Designing a minibinder against a Bacillota flavodoxin domain-containing protein

The surface covered by the binder was made mostly of loops. One was rich in serine and offered hydrogen bonds, another displayed a neighboring tyrosine and tryptophan, a third contributed a methionine, and a longer one ran from a phenylalanine to an arginine. These belonged to our target, a flavodoxin domain-containing protein from Bacillota, whose sequence here may be just one domain. Every structure and every verdict on binding that follows came from computation, and none from experiment.

Target sequence: MEMAVQYYSKSGNTKKLANAIAKEVGCRALTIDEELEGKVDLLFLGASVYWNGIDKKVKDYIKSLNPLRVKRVAIFSTSAMAERAFPEIKKLLMEKGITVEERNYYCRGQFTAMHRGRPNEDDLKQAEEFAKTFLEEGRN

Starting binder: PSPETRRRQRELAERAFAILDETDDPHELNKRITALFNEFPDLSEADKMKVMMPLFFKYPEKMAALEALYH

Computed backbone of the complex, before any changes:
Amino acid sequence: MEMAVQYYSKSGNTKKLANAIAKEVGCRALTIDEELEGKVDLLFLGASVYWNGIDKKVKDYIKSLNPLRVKRVAIFSTSAMAERAFPEIKKLLMEKGITVEERNYYCRGQFTAMHRGRPNEDDLKQAEEFAKTFLEEGRN
Amino acid sequence: PSPETRRRQRELAERAFAILDETDDPHELNKRITALFNEFPDLSEADKMKVMMPLFFKYPEKMAALEALYH
């Protein structure tokens, strides 16, 4: 199974999750501006999600994905409040003919006085555990 | 929540709306909103989040710009 990790991050918080996942799967986390190599069976995609939607750059990237090159996507993100954007992400991927993994990882990140210091070490450990669930599947 | 908690939430909300009305710069919004919410240590994080939700509905663009500082 070929796995890859890509992300978009303005302040570096989504990047922290991406690096934790990439370490666990044994690859380098790439930005969405970096090119994937070859065919990818599972892409971990780190998205910037807002209360009412997703960042335009992430939306445009999803619309550019080739279902012959990327078979399945698992989403991870930080969010200030709730992952209200996930249905939109799922719809965009399904319109491209890409399978959306039902397992995802949302970490609450710092927002004003809320969730100070997050993502923290426990949040990164949870991102690693999230990635491990897909590695266990590959062994079976 | 208790009547006192609801009174404090209303006070926090009124002051937060005033800041959002008068402030456009996301960095200044971040500073003022953070300082304001820190004045209410008596409110739980959940009670503070209930105050925050209406701000997203009324000021969607300003709140999105504020969120962008944290992604």
């Amino acid at each position: 199974m070929e796995m890859a990790v890509q992300y978009y991050s303005k302040s570096g918080n989504t990047k922290k999750l991406a690096n934790a996942i990439a370490k666990e799967v044994g690859c380098r986390a790439l930005t969405i501006d970096e090119e994937l190599e070859g065919k990818v069976d599972l892409l971990f995609l780190g998205a910037s999600v807002y209360w009412n939607g997703i960042d335009k750059k992430v939306k445009d990237y999803i619309k550019s994905l080739n279902p012959l090159r990327v078979k399945r996507v698992a989403i991870f993100s930080t969010s200030a409040m709730a992952e209200r954007a996930f249905p939109e992400i799922k719809k965009l991927l399904m319109e491209k003919g890409i399978t959306v993994e039902e397992r995802n990882y949302y970490c609450r990140g710092q927002f004003t006085a809320m969730h100070r210091g997050r993502p923290n070490e426990d949040d990164l450990k949870q991102a690693e555990e999230f990635a491990k669930t897909f590695l266990e599947e590959g062994r079976n | 929540p208790s009547p006192e908690t609801r009174r404090r939430q209303r006070e926090l909300a009124e002051r937060a709306f005033a800041i959002l009305d008068e402030t456009d710069d996301p960095h200044e919004l971040n500073k003022r909103i953070t300082a304001l919410f820190n004045e209410f240590p008596d409110l739980s994080e959940a009670d503070k989040m209930k105050v925050m939700m209406p701000l997203f509905f009324k000021y969607p663009e300003k709140m999105a710009a504020l969120e962008a500082l944290y992604h």

The 71-residue binder met this surface with its second, third and fourth helices and its final residue. A script chose the mutations, and each mutant was compared with the parent, meaning the best design up to that point.

Mutant 1. We began with E45Q+E67Y. The binder's E45, on the third helix, had hydrogen-bonded to the backbone of target H115. Its E67, on the fourth, had lain against target Y50, W51 and F111 and bonded to the W51 backbone. By the model, this mutant was less likely to bind. No reliable pose emerged, so there were no new contacts to inspect. Either change could have disturbed a backbone hydrogen bond, and the starting design remained the parent.

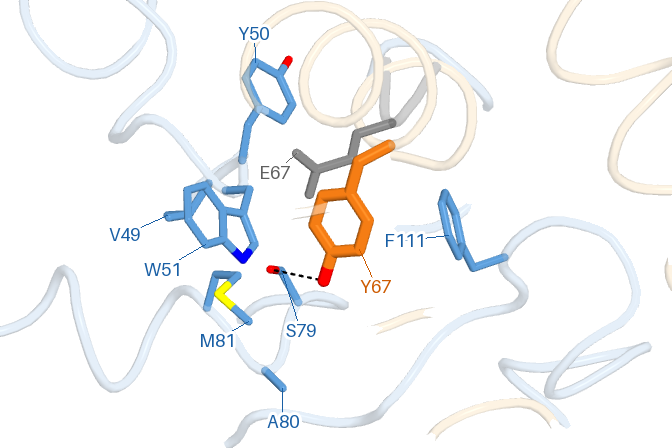
E67Y near target Y50, W51 and F111, with the old side chain in gray, the new one in orange and target residues in blue. These views use one predicted model apiece and draw its polar contacts as dashes; the text goes by what most predictions agree on, which may be fewer bonds.

Mutant 2. E45Y changed only the glutamate that had reached the backbone of target H115. The predicted chance of binding fell sharply, and the model could not place the binder with confidence. A backbone NH is a good partner for a compact carboxylate, and a bulky, neutral tyrosine probably could not reproduce that geometry.

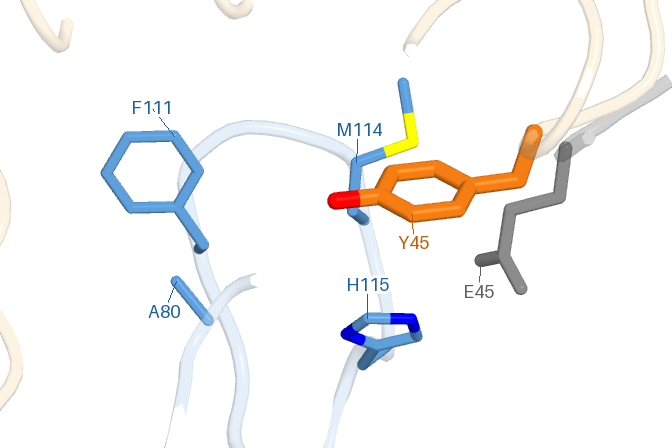
E45Y overlaid on the parent's pose, near target F111, M114 and H115.

Mutant 3. E45Q+A64W again altered the partner of target H115, along with a fourth-helix alanine that had only grazed target Y50. This pair was far less likely to bind, by the model, and its pose was uncertain. Glutamine removed the charge at position 45, while tryptophan may have been too large for the space at 64. Neither was tried alone, so the blame could not be assigned.

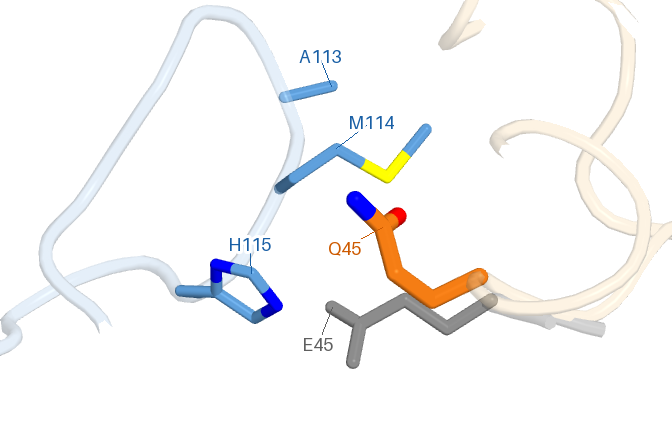
E45Q overlaid on the parent's pose, beside target A113, M114 and H115.

Mutant 4. Y70S replaced a tyrosine near the binder's end. It had rested on target Q110, F111 and T112 and bonded to the T112 backbone, while its own backbone bonded to S11 and N13. The model rated binding about as likely as before, and the parent was kept. The pose shifted, however: S70 touched target H115 and made a backbone hydrogen bond to T78. The second helix gave up contacts with target T112 and A113 and leaned on R116, so new contacts may have offset the lost ones.

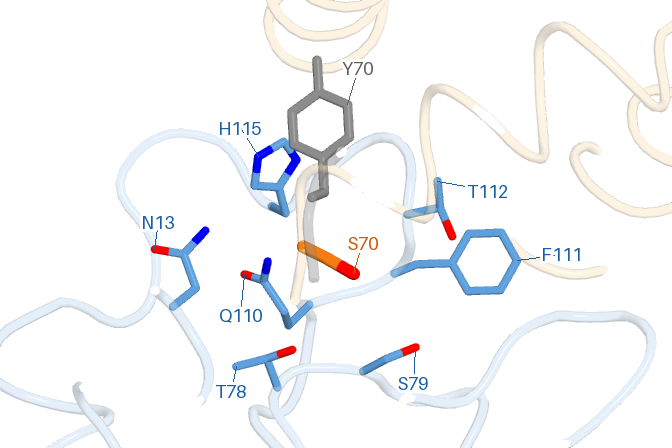
Y70S with target N13, T78, Q110, F111, T112 and H115.

Mutant 5. N30D+N38D put two acids on the second helix. N30 had scarcely reached target T112, and N38 had hydrogen-bonded to target R116. The result was far more likely to bind, by the model, and became the parent. D38 formed a salt bridge with R116, whereas D30 stayed at the fringe. Elsewhere, binder M52 gained contact with target M81, and binder H71 lost a bond to the target V49 backbone. Pairing an acid with the arginine seemed the likeliest explanation, although the two mutations were never separated.

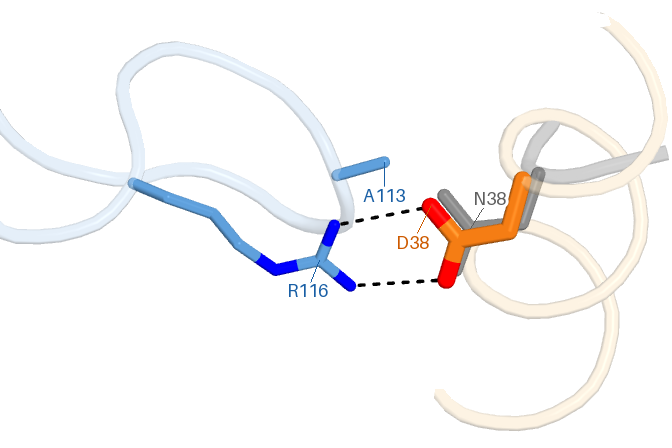
N38D beside target A113 and R116.

Mutant 6. In E45F+F57L, both mutations lay on the third helix. In the new parent, E45 had touched target M114 as well as bonding to the H115 backbone, and F57 had rested on target W51. Binding became much less likely in the prediction, with no dependable pose. A phenylalanine side chain cannot accept the glutamate's hydrogen bond, which fitted the earlier result with tyrosine, though the leucine may also have contributed.

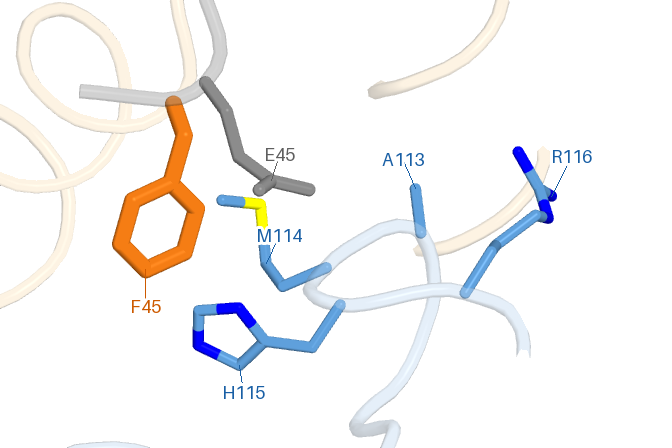
E45F overlaid on the parent's pose, near target M114, H115 and R116.

Mutant 7. Y70N+H71Q replaced the last two residues. Y70 had covered target Q110, F111 and T112. H71 had sat against target Y8, S48 and Y50, with backbone bonds to K10 and S11. The model judged this mutant far less likely to bind. N70 kept the tyrosine's hydrogen bonds but packed only on F111, and Q71 bonded to the backbones of target V49 and A80. Ample hydrogen bonding apparently did not make up for removing both rings, though neither change was isolated.

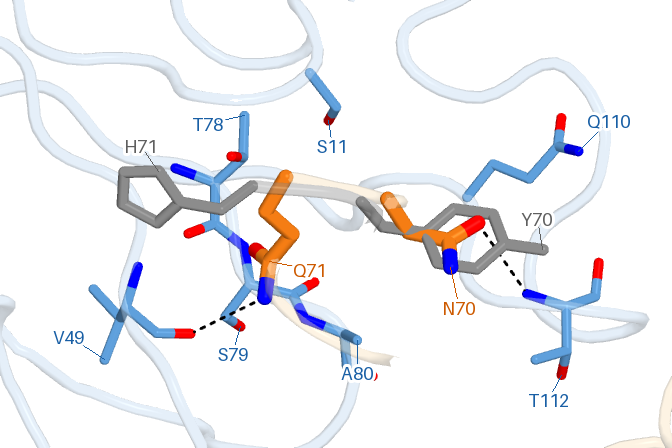
Y70N+H71Q among target S11, V49, A80, Q110 and T112.

Mutant 8. T34Y+H71T changed a second-helix threonine that had touched target T112 and A113, plus the terminal histidine beside Y8, S48 and Y50. This one was less likely to bind, by the model. Y34 kept the old contacts and also reached target R116, while T71 hydrogen-bonded to Y50 but no longer touched Y8. The smaller terminal side chain may have filled its site less well, but the contacts gave no clear explanation.

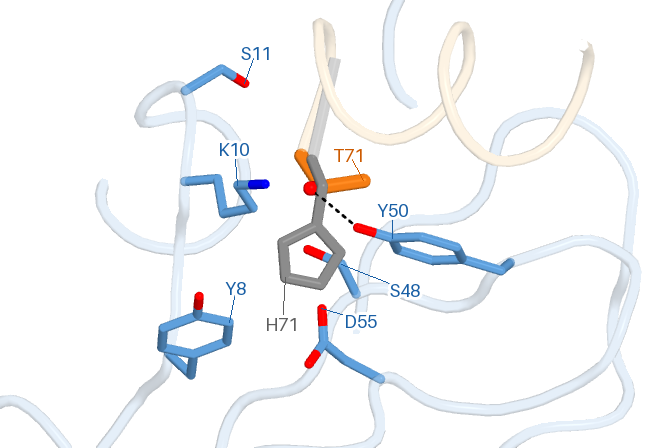
H71T near target Y8, K10, S11, S48 and Y50.

Mutant 9. H71F altered only that histidine, with its packing on target Y8, S48 and Y50 and its backbone bonds to K10 and S11. Binding was now more likely, by the model, and the mutation was carried forward. F71 left Y8, kept S48 and Y50, and reached target N13, T78, S79, A80, G109 and Q110. The backbones of binder A68 and L69 took over bonding to target S11, although A68 lost contact with Y50 and E67 no longer packed on W51. The nonpolar ring seemed to fill a pocket between the loops that histidine had left largely unused.

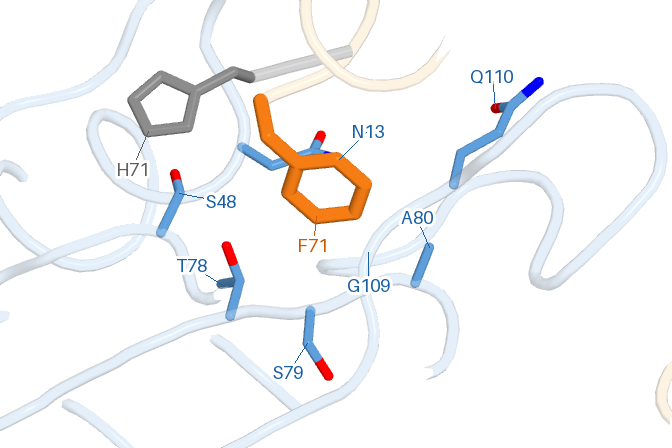
H71F among target N13, S48, T78, S79, A80, G109 and Q110.

Mutant 10. L66Y+F71T changed a fourth-helix leucine that had lain on target F111 and T112, together with the phenylalanine in that pocket. The modelled likelihood of binding dropped steeply. Y66 stayed on F111 and hydrogen-bonded to T112, but binder I33 and T34 lost their packing on T112. T71 retained backbone bonds yet packed only on target S48 and Y50. Emptying the pocket was a plausible cost, and the larger residue at 66 may have added to it.

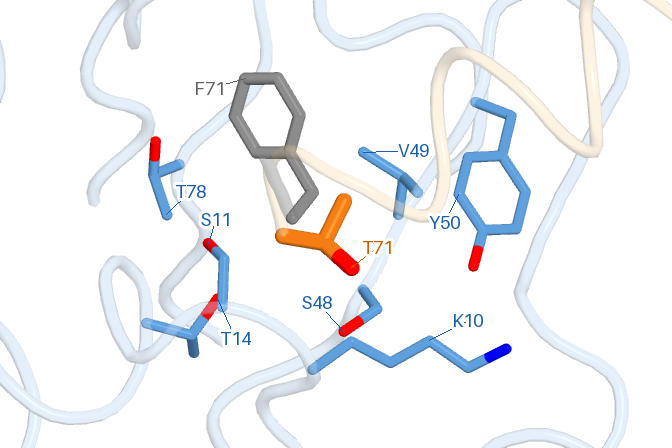
F71T with target K10, S11, S48, Y50 and T78.

Mutant 11. L66R was a single change to the leucine on target F111 and T112. It left the binder far less likely to bind, by the model. The pose moved, R66 ended up against target M114, and binder I33 and T34 came away from T112. New contacts from binder T34 and E45 evidently did not compensate. A long, charged side chain probably suited the greasy face of F111 poorly.

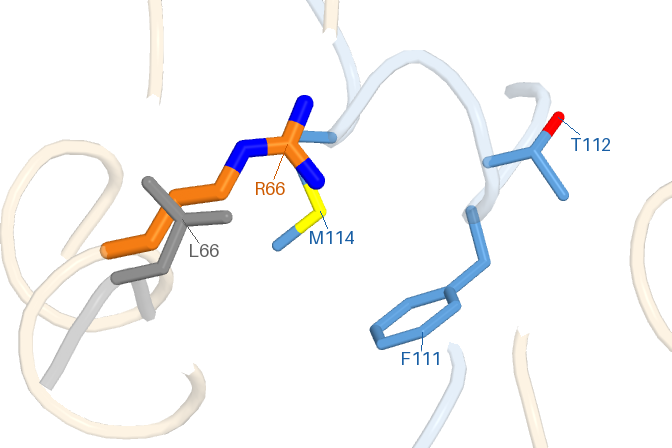
L66R near target F111, T112 and M114.

Mutant 12. L66K put lysine in place of the same leucine over target F111 and T112. Here too the prediction was for much less likely binding, and this time the model found no trustworthy pose. Together with the arginine result, this suggested that the site favored a compact hydrophobic group over a positive charge.

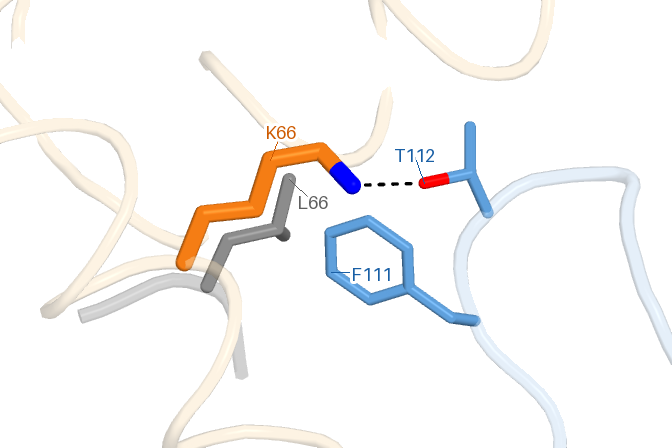
L66K beside target F111 and T112.

Mutant 13. P60L+A68V lay on the fourth helix, where P60 had made no consistent target contact and A68 had bonded through its backbone to target S11. By the model, the mutant was far less likely to bind, and its placement was unresolved. The old contacts did not explain so large an effect. Proline may have helped define the helix's start, or the branched valine may have distorted its end.

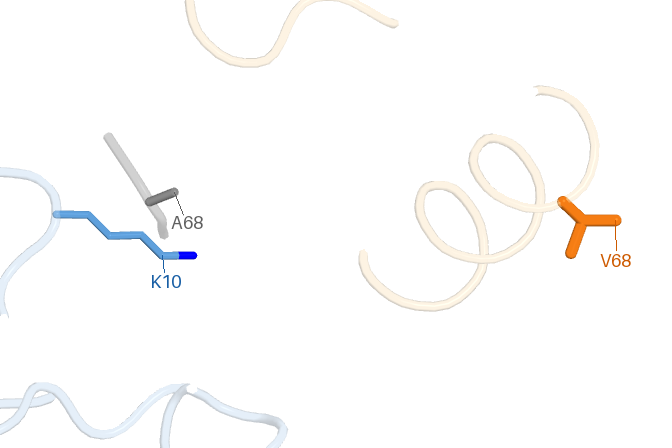
A68V overlaid on the parent's pose, near target K10.

Mutant 14. E67Q removed the charge from the glutamate that had touched target Y50 and F111 and bonded to the W51 backbone. The model found it less likely to bind. Q67 kept all those contacts, but the binder's end adjusted: A68 lost its bond to target S11, and F71 traded contacts with N13 and S48 for ones with S11 and V49. A carboxylate may have been a stronger acceptor than the amide for the W51 backbone.

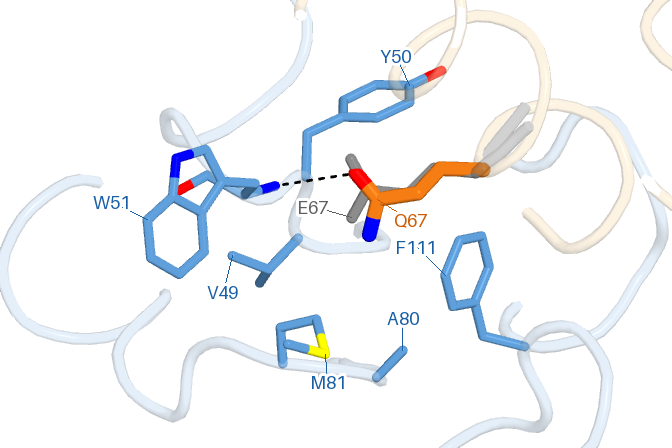
E67Q with target Y50, W51 and F111.

Mutant 15. F57K+A68E replaced the phenylalanine on target W51 and the alanine whose backbone had bonded to target S11. The predicted chance of binding was essentially unchanged, so the parent stayed. K57 still lay on W51. E68 touched target Y50 and formed a salt bridge with K10, but also came near the like-charged target D55, while binder F71 lost its contact with Q110 and its bond to Y50. These gains and losses may have cancelled.

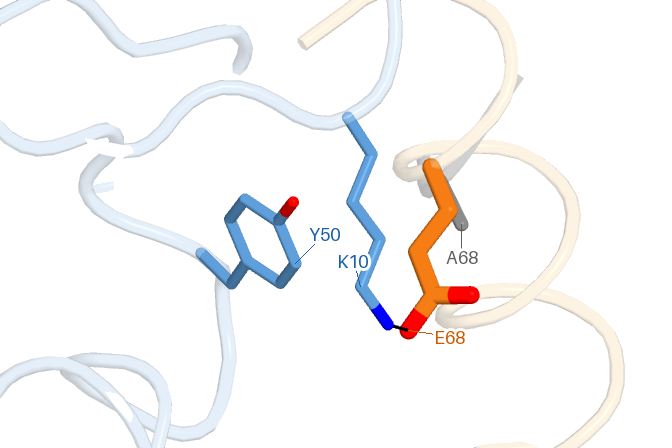
A68E beside target K10 and Y50.

Mutant 16. M53V+F57R changed two third-helix residues that had both rested on target W51. This mutant was more likely to bind, by the model, and became the parent. V53 maintained contact with the tryptophan, while R57 only brushed it. Binder A68 exchanged its bond to target S11 for contact with K10. Valine may have offered a snugger fit and arginine a better solvent-facing residue, but the contacts did not settle which mutation mattered.

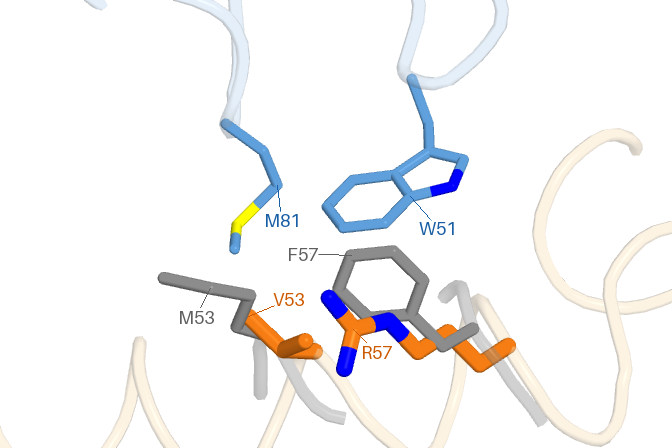
M53V+F57R near target W51 and M81.

Mutant 17. V53I+L66S enlarged the valine on target W51 and shrank the leucine on target F111 and T112. Binding was far less likely in the model, which produced no convincing pose. Losing the leucine's hydrophobic packing would fit the other results at position 66, although a contribution from isoleucine could not be excluded.

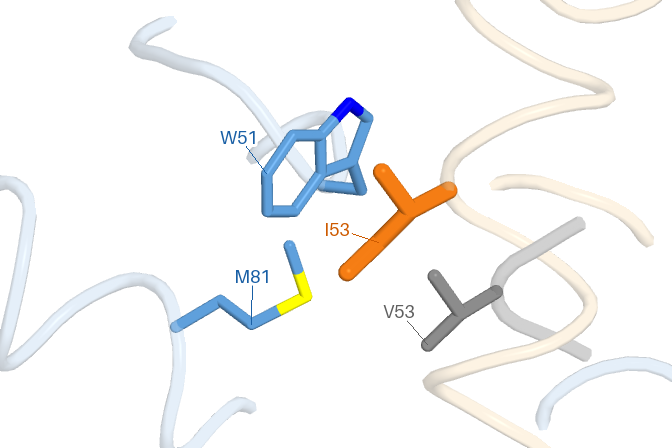
V53I beside target W51 and M81.

The best design overall was mutant 16, carrying N30D+N38D+M53V+F57R+H71F. By the model, it was far more likely to bind than the starting design, and its interface was predicted with confidence.

Final binder: PSPETRRRQRELAERAFAILDETDDPHELDKRITALFDEFPDLSEADKMKVMVPLFRKYPEKMAALEALYF

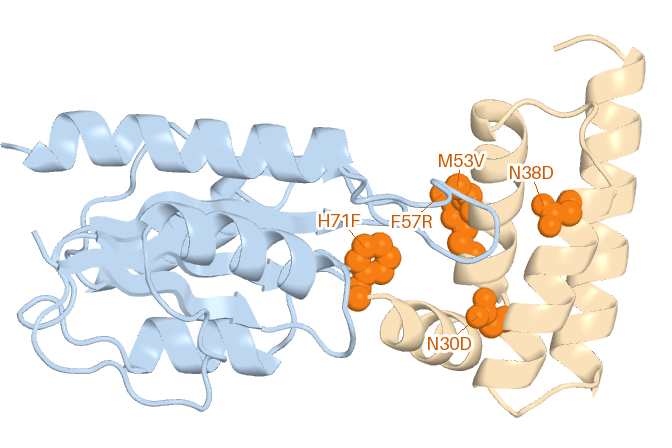
The whole final complex, with the target in pale blue, the binder in pale orange and side chains that differ from the start as orange spheres.

So what did this target want from a binder? The predictions favored a hydrophobic center, with binder M49, M52, V53, F56, M63 and L66 covering target W51, M81, F111 and M114, and I33 and T34 resting on T112. They favored a nonpolar aromatic ring at binder position 71, in the pocket lined by target S48, T78, A80 and Q110. Around that center they favored acids: binder D38, introduced alongside D30, facing target R116, and binder E45 and E67 reaching the backbones of target H115 and W51. Binder position 57 accepted basic residues in paired changes, and Y70 could become serine at the price of a shifted pose. The changes to avoid, by the model, were a positive charge at 66, an aromatic residue at 45 and neutralizing E67. Small or polar residues at 71 were also disfavored, though they were seen only alongside other mutations.